# Antibody Fv mutations against rat growth/differentiation factor 15

Target, rat growth/differentiation factor 15: SAHLHPRDSCPLGPGRCCHLETVQATLEDLGWSDWVLSPRQLQLSMCVGECPHLYRSANTHALIKARLHGLQPDRVPAPCCVPSSYTPVVLMHRTDSGVSLQTYDDLVAQGCHCA

Starting Fv, numbered sequentially along each chain: VH: QVQLVQSGAEVKKPGASVKVSCKASGYTFTKYAINWMRQAPGQGLEWMGWIVSLNGQTTYADKFQGRVTFTLDTSISTAYMELSRLRSDDTAVYYCARTPIDDQAYNMDYWGQGTLVTVSS VL: DVVMTQSPLSLPVTLGQPASISCRSSQSLLWGSSKNLLHWYLQKPGQSPQLLIYLASNRASGVPDRFSGSGSGTDFTLKISRVEAEDVGVYYCMQIAYVPLTFGQGTKLEIK

In silico complex, binder last:
């Protein structure tokens, strides 16, 4: 049976399981230099790490997926570390019609879970 | 009626700071950014940067980076510009102007009335 | 920074006559095949600036059709077909293609 344990313990050791990590990317790194005007660099929080043994399961489907992966690893993949929430960011960029200060609601992760 | 009403004129000494307010009314404050410009006596306009009213995200022109801070009080639909370590060449009329977020032209369609800041010893 | 250069800086005009103001940018403001990322503002005496023309050629709301904008790339022109007394003030071009946003020096239009 699957259990959601309230403890936040990673069986692989600290920093190896699904967590939020900030990386810095330039517009050039993203290939956006031609159309994005501001900011020149992005501090991107993103979800990284492994999802072992029902670790931080997003929902019941993820619990089932994790258990079936343990039983049938060649048929069912392990859950993936993905964002559970995002924080809005604005980009100033060129568009088909001019220049916009555009809100992006799904660009920067704020939390992570295993799905 | 869309309005941007700025705080009154200020006289400051070199080395001091000034904080100018820009109170918005007649529109949804969080759907716009506030730009700040200045105009020294007998001179043209200079863009200082913007602040997004929704989340407080800022961009500052490089010339002002490290001396200017934009802030908000969204409960009273007000933007602030603070300029520190004032010099005599910071004497200018300071303007706020709104730009719609998620719009296509980056228009500054409504401007505040301007705030004269005089820096003298 | 992109330098915006206006000419003339002072423009005395007889009422009812045409006026023309030039704006040149140090870099192309053309985006894609057709979008020129430049605006024109008018600052009447004692007033805040007001938007006249956006994206080189589009009149802002409430702007009379005697005002027109043209140009592409690095060279832009604002024209007034027949100058009226209310047109007195300082005209600024502004580029929106690069950060920081930059204005021209201004052209002061006066009735002679």
């Amino acid at each position: 049976s699957a259990h959601l344990h309230p403890r936040d313990s990673c069986p692989l050791g600290p920093g190896r399981c699904c967590h939020l990590e900030t990386v810095q990317a330039t517009l050039e790194d993203l290939g956006w230099s031609d159309w994005v005007l501001s900011p020149r660099q992005l501090q991107l929080s993103m979800c990284v790490g492994e999802c072992p043994h029902l670790y931080r399961s997003a929902n019941t489907h993820a619990l089932i997926k994790a258990r079936l992966h343990g039983l049938q690893p060649d048929r069912v993949p392990a859950p993936c570390c993905v964002p559970s929430s995002y924080t809005p960011v604005v980009l100033m960029h060129r568009t088909d019609s001019g220049v916009s200060l555009q809100t992006y609601d799904d660009l920067v992760a704020q939390g992570c879970h295993c799905a | 009626q869309v309005q941007l009403v700025q705080s009154g004129a200020e006289v400051k000494k070199p080395g001091a700071s000034v904080k100018v307010s820009c109170k918005a009314s007649g529109y949804t404050f969080t759907k716009y950014a506030i730009n700040w410009m200045r105009q020294a006596p007998g001179q043209g306009l200079e863009w200082m940067g913007w602040i997004v009213s929704l989340n407080g995200q800022t961009t500052y022109a490089d010339k002002f980076q490290g001396r200017v801070t934009f802030t908000l009080d969204t409960s009273i639909s007000t933007a602030y510009m603070e300029l520190s370590r004032l010099r005599s060449d910071d004497t200018a009329v300071y303007y706020c102007a709104r730009t719609p977020i998620d719009d296509q032209a980056y228009n500054m369609d409504y401007w505040g009335q301007g705030t004269l800041v005089t820096v003298s010893s | 920074d992109v330098v915006m250069t206006q000419s003339p800086l002072s423009l005395p005009v007889t009422l009812g006559q045409p006026a023309s103001i030039s704006c040149r940018s140090s870099q192309s403001l053309l985006w894609g095949s057709s979008k020129n990322l430049l605006h024109w503002y008018l600052q009447k005496p004692g007033q805040s600036p007001q938007l006249l023309i956006y994206l080189a050629s589009n009149r802002a709301s409430g702007v009379p059709d005697r005002f027109s904008g043209s140009g592409s790339g690095t060279d832009f022109t604002l024209k007034i077909s027949r100058v009226e007394a209310e047109d007195v003030g300082v005209y600024y071009c502004m580029q929106i293609a690069y950060v920081p946003l930059t204005f021209g020096q201004g052209t002061k239009l006066e009735i002679k």

All structures and binding effects here come from computation, not experiment.

## Design 1: VH A33M/I101L

VH A33M/I101L is predicted to weaken binding severely, so the starting Fv remains the incumbent. VH A33 in CDR-H1 only grazes target L101, and VH I101 in CDR-H3 grazes target L101 and T103. The mutant cannot be placed reliably on the target. The longer methionine may crowd this spot, but neither mutation can be blamed alone.

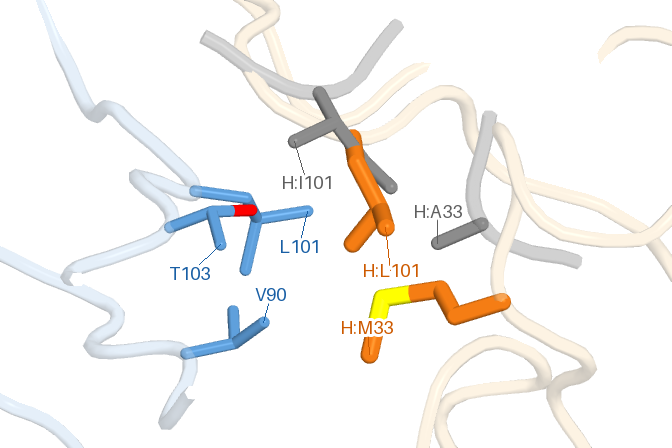
VH A33M/I101L beside target V90, L101 and T103, with old side chains gray, new ones orange and target residues blue. Only one of the repeated predictions is pictured each time, with dashes for its possible hydrogen bonds; the text follows the consensus of the predictions, so the two can differ.

## Design 2: VH D102G/Y106F

VH D102G/Y106F leaves computed binding about level and is not kept. Both positions lie in CDR-H3. Glycine loses the aspartate's packing against target Q102 and its hydrogen bond to target T103, but still pairs with the backbone of target L101. VH F106 keeps the tyrosine's backbone bond to target V99 and its packing against target M92 and L101. The surviving backbone pairing may explain the tolerance.

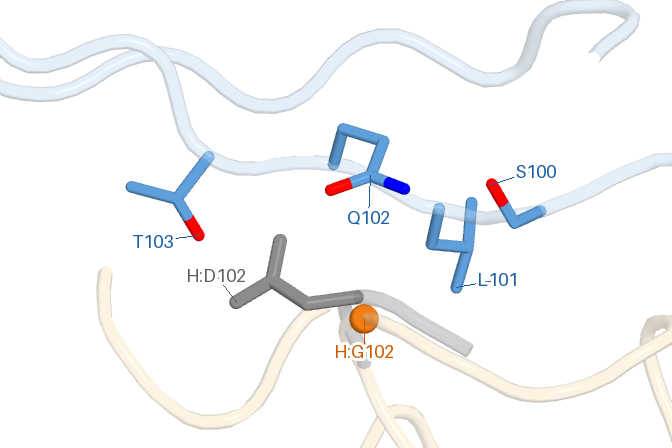
VH D102G beside target S100, L101, Q102 and T103.

## Design 3: VH Q104D/Y106F

With VH Q104D/Y106F, computed binding goes down and the incumbent stays. In CDR-H3, VH D104 still reaches target T95, S97 and V99 but loses the glutamine's backbone bond to target G98. VH A105 and F106 no longer pair with the backbone of target V99, and the salt bridge from VH D62 to target R40 disappears. A shifted loop is a plausible cause.

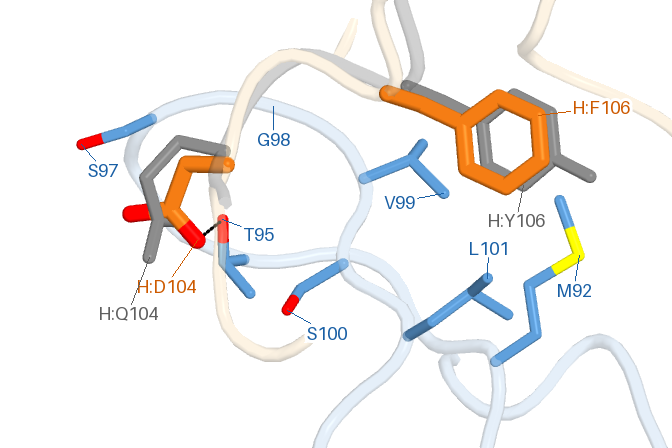
VH Q104D/Y106F with target M92, T95 and S97 through L101.

## Design 4: VH D103T/Q104D

VH D103T/Q104D is predicted to boost binding slightly and becomes the incumbent. VH T103 keeps the aspartate's backbone hydrogen bond to target S100 and adds one to target Q102. VH D104 rests against target S97 without the glutamine's hydrogen bonds. The contacts do not explain the gain. One possibility is that moving the loop's negative charge suits the site better than adding another, as design 3 does.

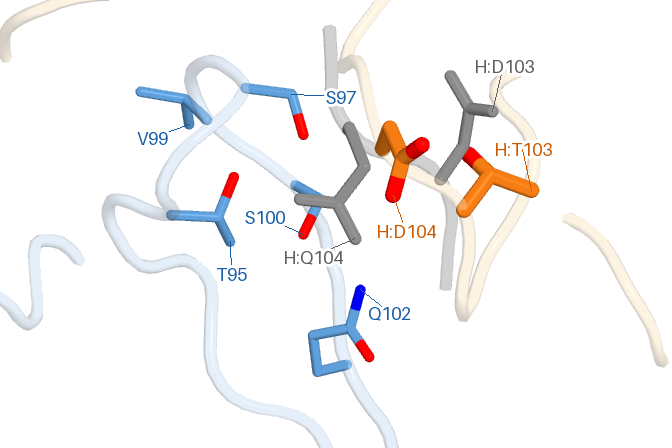
VH D103T/Q104D with target T95, S97, V99, S100 and Q102.

## Design 5: VH Y106F / VL K35V

VH Y106F / VL K35V is predicted to be harmless, but offers no gain and is not carried forward. Like tyrosine, VH F106 lies against target M92, V99 and L101 and bonds to the V99 backbone, suggesting that this hydrophobic patch has no need of the hydroxyl. In CDR-L1, valine touches target S97 as lysine does.

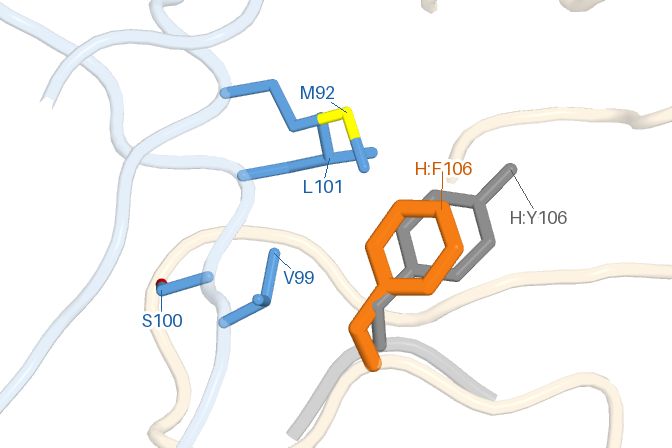
VH Y106F beside target M92, V99, S100 and L101.

## Design 6: VH D102G/M108F

VH D102G/M108F is computed to be neutral, leaving the incumbent in place. Glycine gives up the aspartate's contacts with target Q102 and T103 while retaining the backbone bond to target L101. VH D104 gains hydrogen bonds to target T95 and V99, which may compensate. Neither methionine nor phenylalanine at VH 108, further along CDR-H3, makes lasting contact with the target.

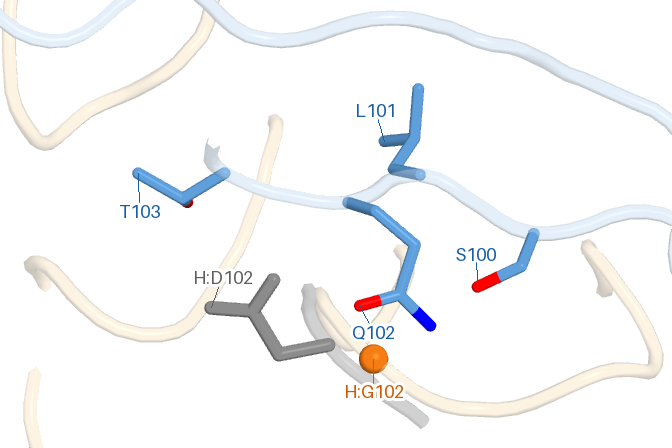
VH D102G next to target S100 through T103.

## Design 7: VH D102G/T103N

Computed binding hardly moves with VH D102G/T103N, and neither mutation is kept. Glycine again holds only the backbone bond to target L101. VH N103 keeps the threonine's backbone bond to target S100 but drops the one to target Q102, while VH D104 again picks up target T95 and V99. The loop seems able to trade polar contacts at little cost.

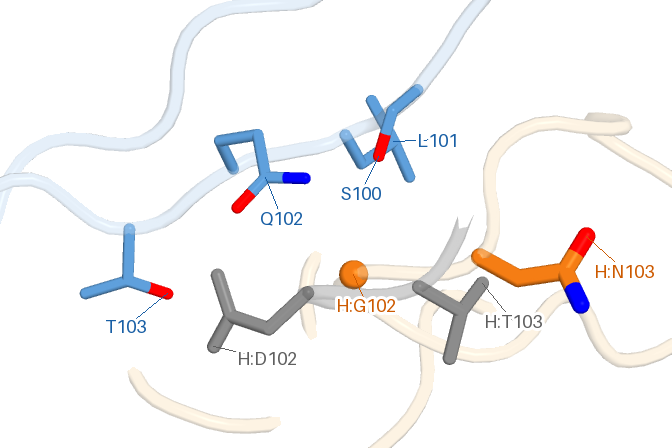
VH D102G/T103N with target S100, L101, Q102 and T103.

## Design 8: VH L54Q / VL W31T

VH L54Q / VL W31T is predicted to diminish binding and is dropped. In the incumbent, VH L54 in CDR-H2 sits against target P88, and VL W31 in CDR-L1 lies against target R94. Glutamine only brushes target P88 and T103, and threonine only skims target T95, D96 and G98. Lost nonpolar packing probably outweighs the contacts gained elsewhere, though each mutation's share is unknown.

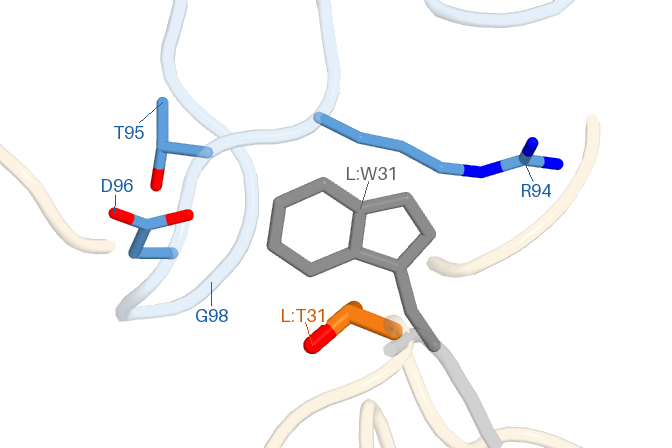
VL W31T near target R94, T95, D96 and G98.

## Design 9: VH D102S / VL W31Q

VH D102S / VL W31Q is computed to be unfavorable, so the incumbent stands. Serine keeps the backbone bond to target L101 and bonds to target Q102, but loses the aspartate's hold on target T103. VL Q31 still meets target R94 and adds hydrogen bonds to the backbone of target T95 and G98. Elsewhere, VH Y106 loses its backbone bond to target V99, and VH N55 its bond to target P88.

Since glycine is tolerated at VH 102, losing the tryptophan is the likelier cause. Its broad ring may offer arginine a surface that added hydrogen bonds cannot replace.

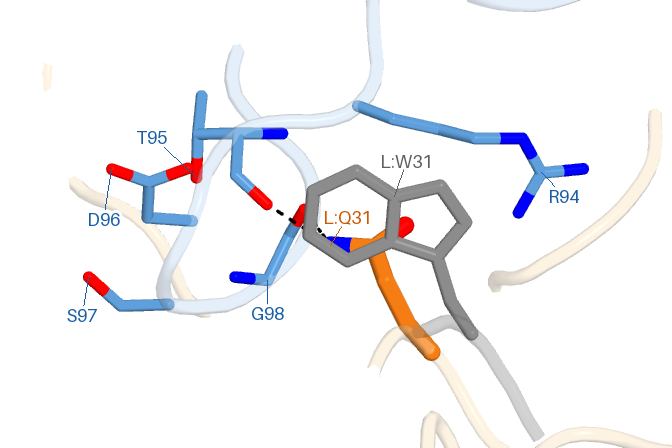
VL W31Q near target R94 through G98.

## Design 10: VH L54F / VL Y98Q

VH L54F / VL Y98Q is predicted to strengthen binding and becomes the incumbent. Where leucine contacts only target P88, VH F54 spans target P88, V90 and T103. In CDR-L3, VL Y98 just grazes target R94, and glutamine has no persistent contact. Wider coverage of a largely nonpolar surface by the phenyl ring is the likely source of the gain, although the mutations are not tested separately.

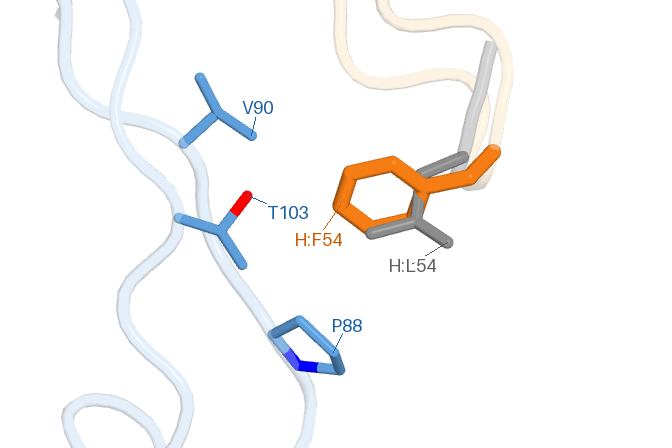
VH L54F with target P88, V90 and T103.

## Design 11: VH Y106F / VL K35V

On the new incumbent, VH Y106F / VL K35V again leaves computed binding essentially unchanged and is not adopted. Phenylalanine preserves the tyrosine's contacts with target M92, V99 and L101, and valine preserves the lysine's contact with target S97. As in design 5, both the hydroxyl and the positive charge appear dispensable.

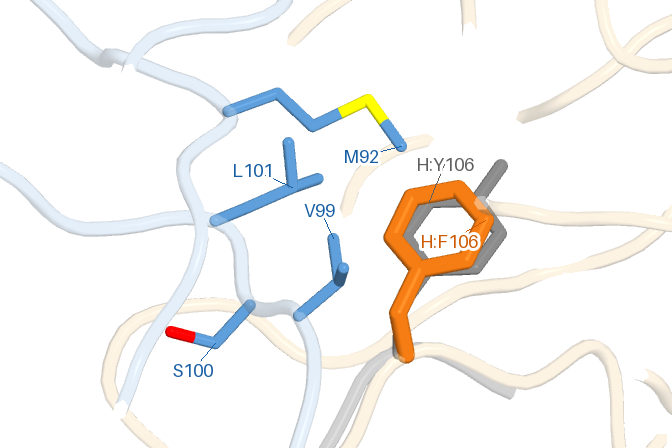
VH Y106F next to target M92 and V99 through L101.

## Design 12: VH W50L / VL L101I

VH W50L / VL L101I is predicted to be slightly helpful and takes over as the incumbent. In CDR-H2, leucine contacts target L101 as tryptophan does. In CDR-L3, VL L101 touches target M92, whereas isoleucine makes no consistent contact. A smaller hydrophobic residue seems sufficient at VH 50, but the contacts do not account for the improvement.

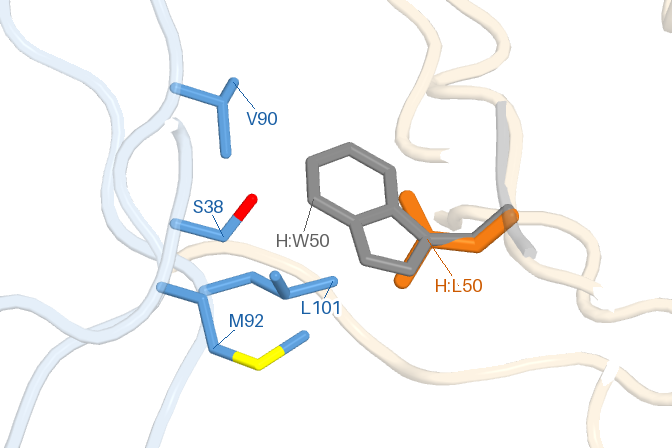
VH W50L with target S38, V90, M92 and L101.

## Design 13: VH D102Y/Y106W

VH D102Y/Y106W is predicted to be very harmful and is discarded. In the incumbent, VH D102 and Y106 pair with the backbone of target L101 and V99, respectively. The mutant yields no trustworthy bound structure, so its contacts are unknown. Enlarging both side chains may keep CDR-H3 from lying along the target strand.

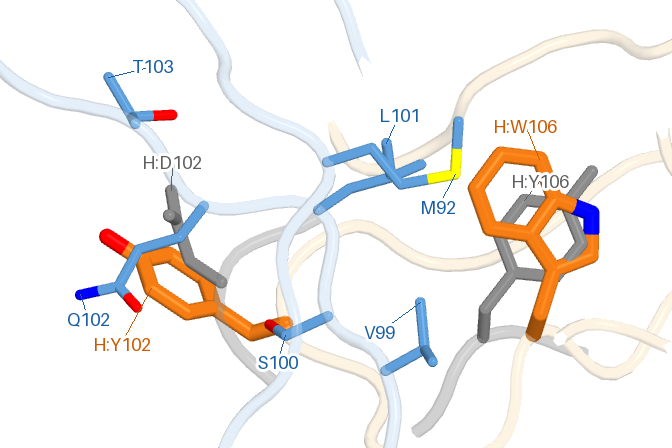
VH D102Y/Y106W beside target M92 and V99 through T103.

## Design 14: VH P100K/Y106F

VH P100K/Y106F has little effect on computed binding, and the incumbent is retained. VH P100 in CDR-H3 scarcely reaches target L101, and lysine finds no stable partner on the target. VH F106 keeps the tyrosine's contacts with target M92 and V99 and adds target L101. With the ring and its backbone bond intact, the loop appears to tolerate losing the proline.

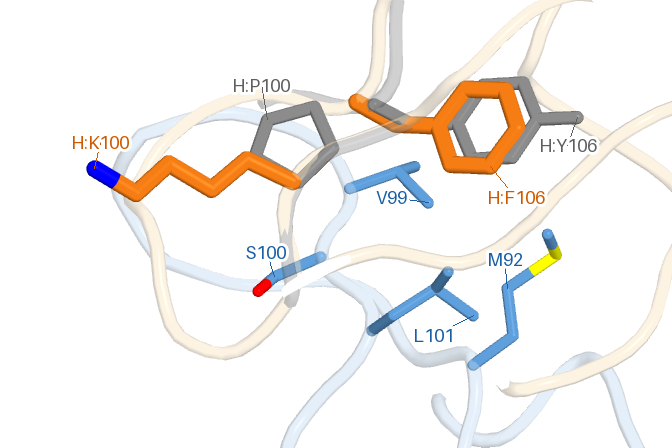
VH P100K/Y106F with target M92, V99, S100 and L101.

## VH W50L/L54F/D103T/Q104D with VL Y98Q/L101I

The best Fv overall is design 12: VH: QVQLVQSGAEVKKPGASVKVSCKASGYTFTKYAINWMRQAPGQGLEWMGLIVSFNGQTTYADKFQGRVTFTLDTSISTAYMELSRLRSDDTAVYYCARTPIDTDAYNMDYWGQGTLVTVSS VL: DVVMTQSPLSLPVTLGQPASISCRSSQSLLWGSSKNLLHWYLQKPGQSPQLLIYLASNRASGVPDRFSGSGSGTDFTLKISRVEAEDVGVYYCMQIAQVPITFGQGTKLEIK

It combines the mutations of designs 4, 10 and 12 and is predicted to bind far better than the starting Fv. Confidence in its modelled interface is moderate.

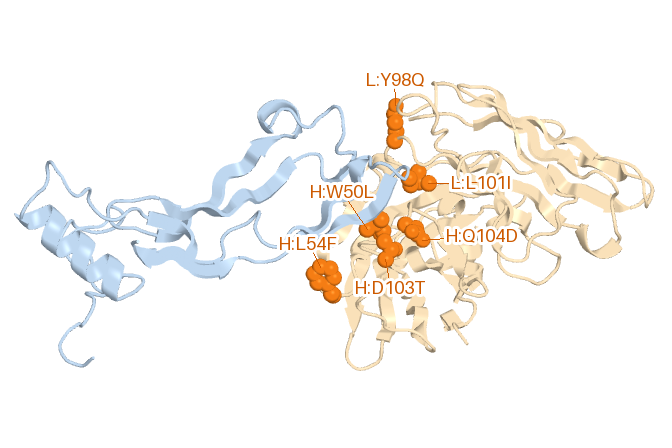
The final complex, with the target pale blue, the Fv pale orange and side chains that differ from the start as orange spheres.

## What this target wants from a binder

The predictions favor a CDR-H3 that pairs with the target strand, joining the backbone of VH 102 to target L101 and that of VH 106 to target V99. Aspartate or glycine serves at VH 102. Tyrosine or phenylalanine serves at VH 106, where the ring covers target M92 and V99. Threonine and aspartate together are slightly preferred at VH 103 and 104.

Around that strand, the predictions favor hydrophobic packing: VH L50 and I101 on target L101, VH V52 and an aromatic VH F54 over target V90 and P88, and VL V99 on target L37 and M92. Tryptophan is the preferred residue tried at VL 31, against target R94. Polar contacts from VH N55, Q57, T59 and D62 also support the modelled interface, though no design varies them.

The changes to avoid are those in the pairs predicted to weaken binding: smaller polar residues at VL 31 alongside VH L54Q or D102S, bulkier aromatics at both VH 102 and 106, VH A33M/I101L, and VH Q104D/Y106F while VH D103 remains. Every design changes two residues, so preferences at single positions remain inferences.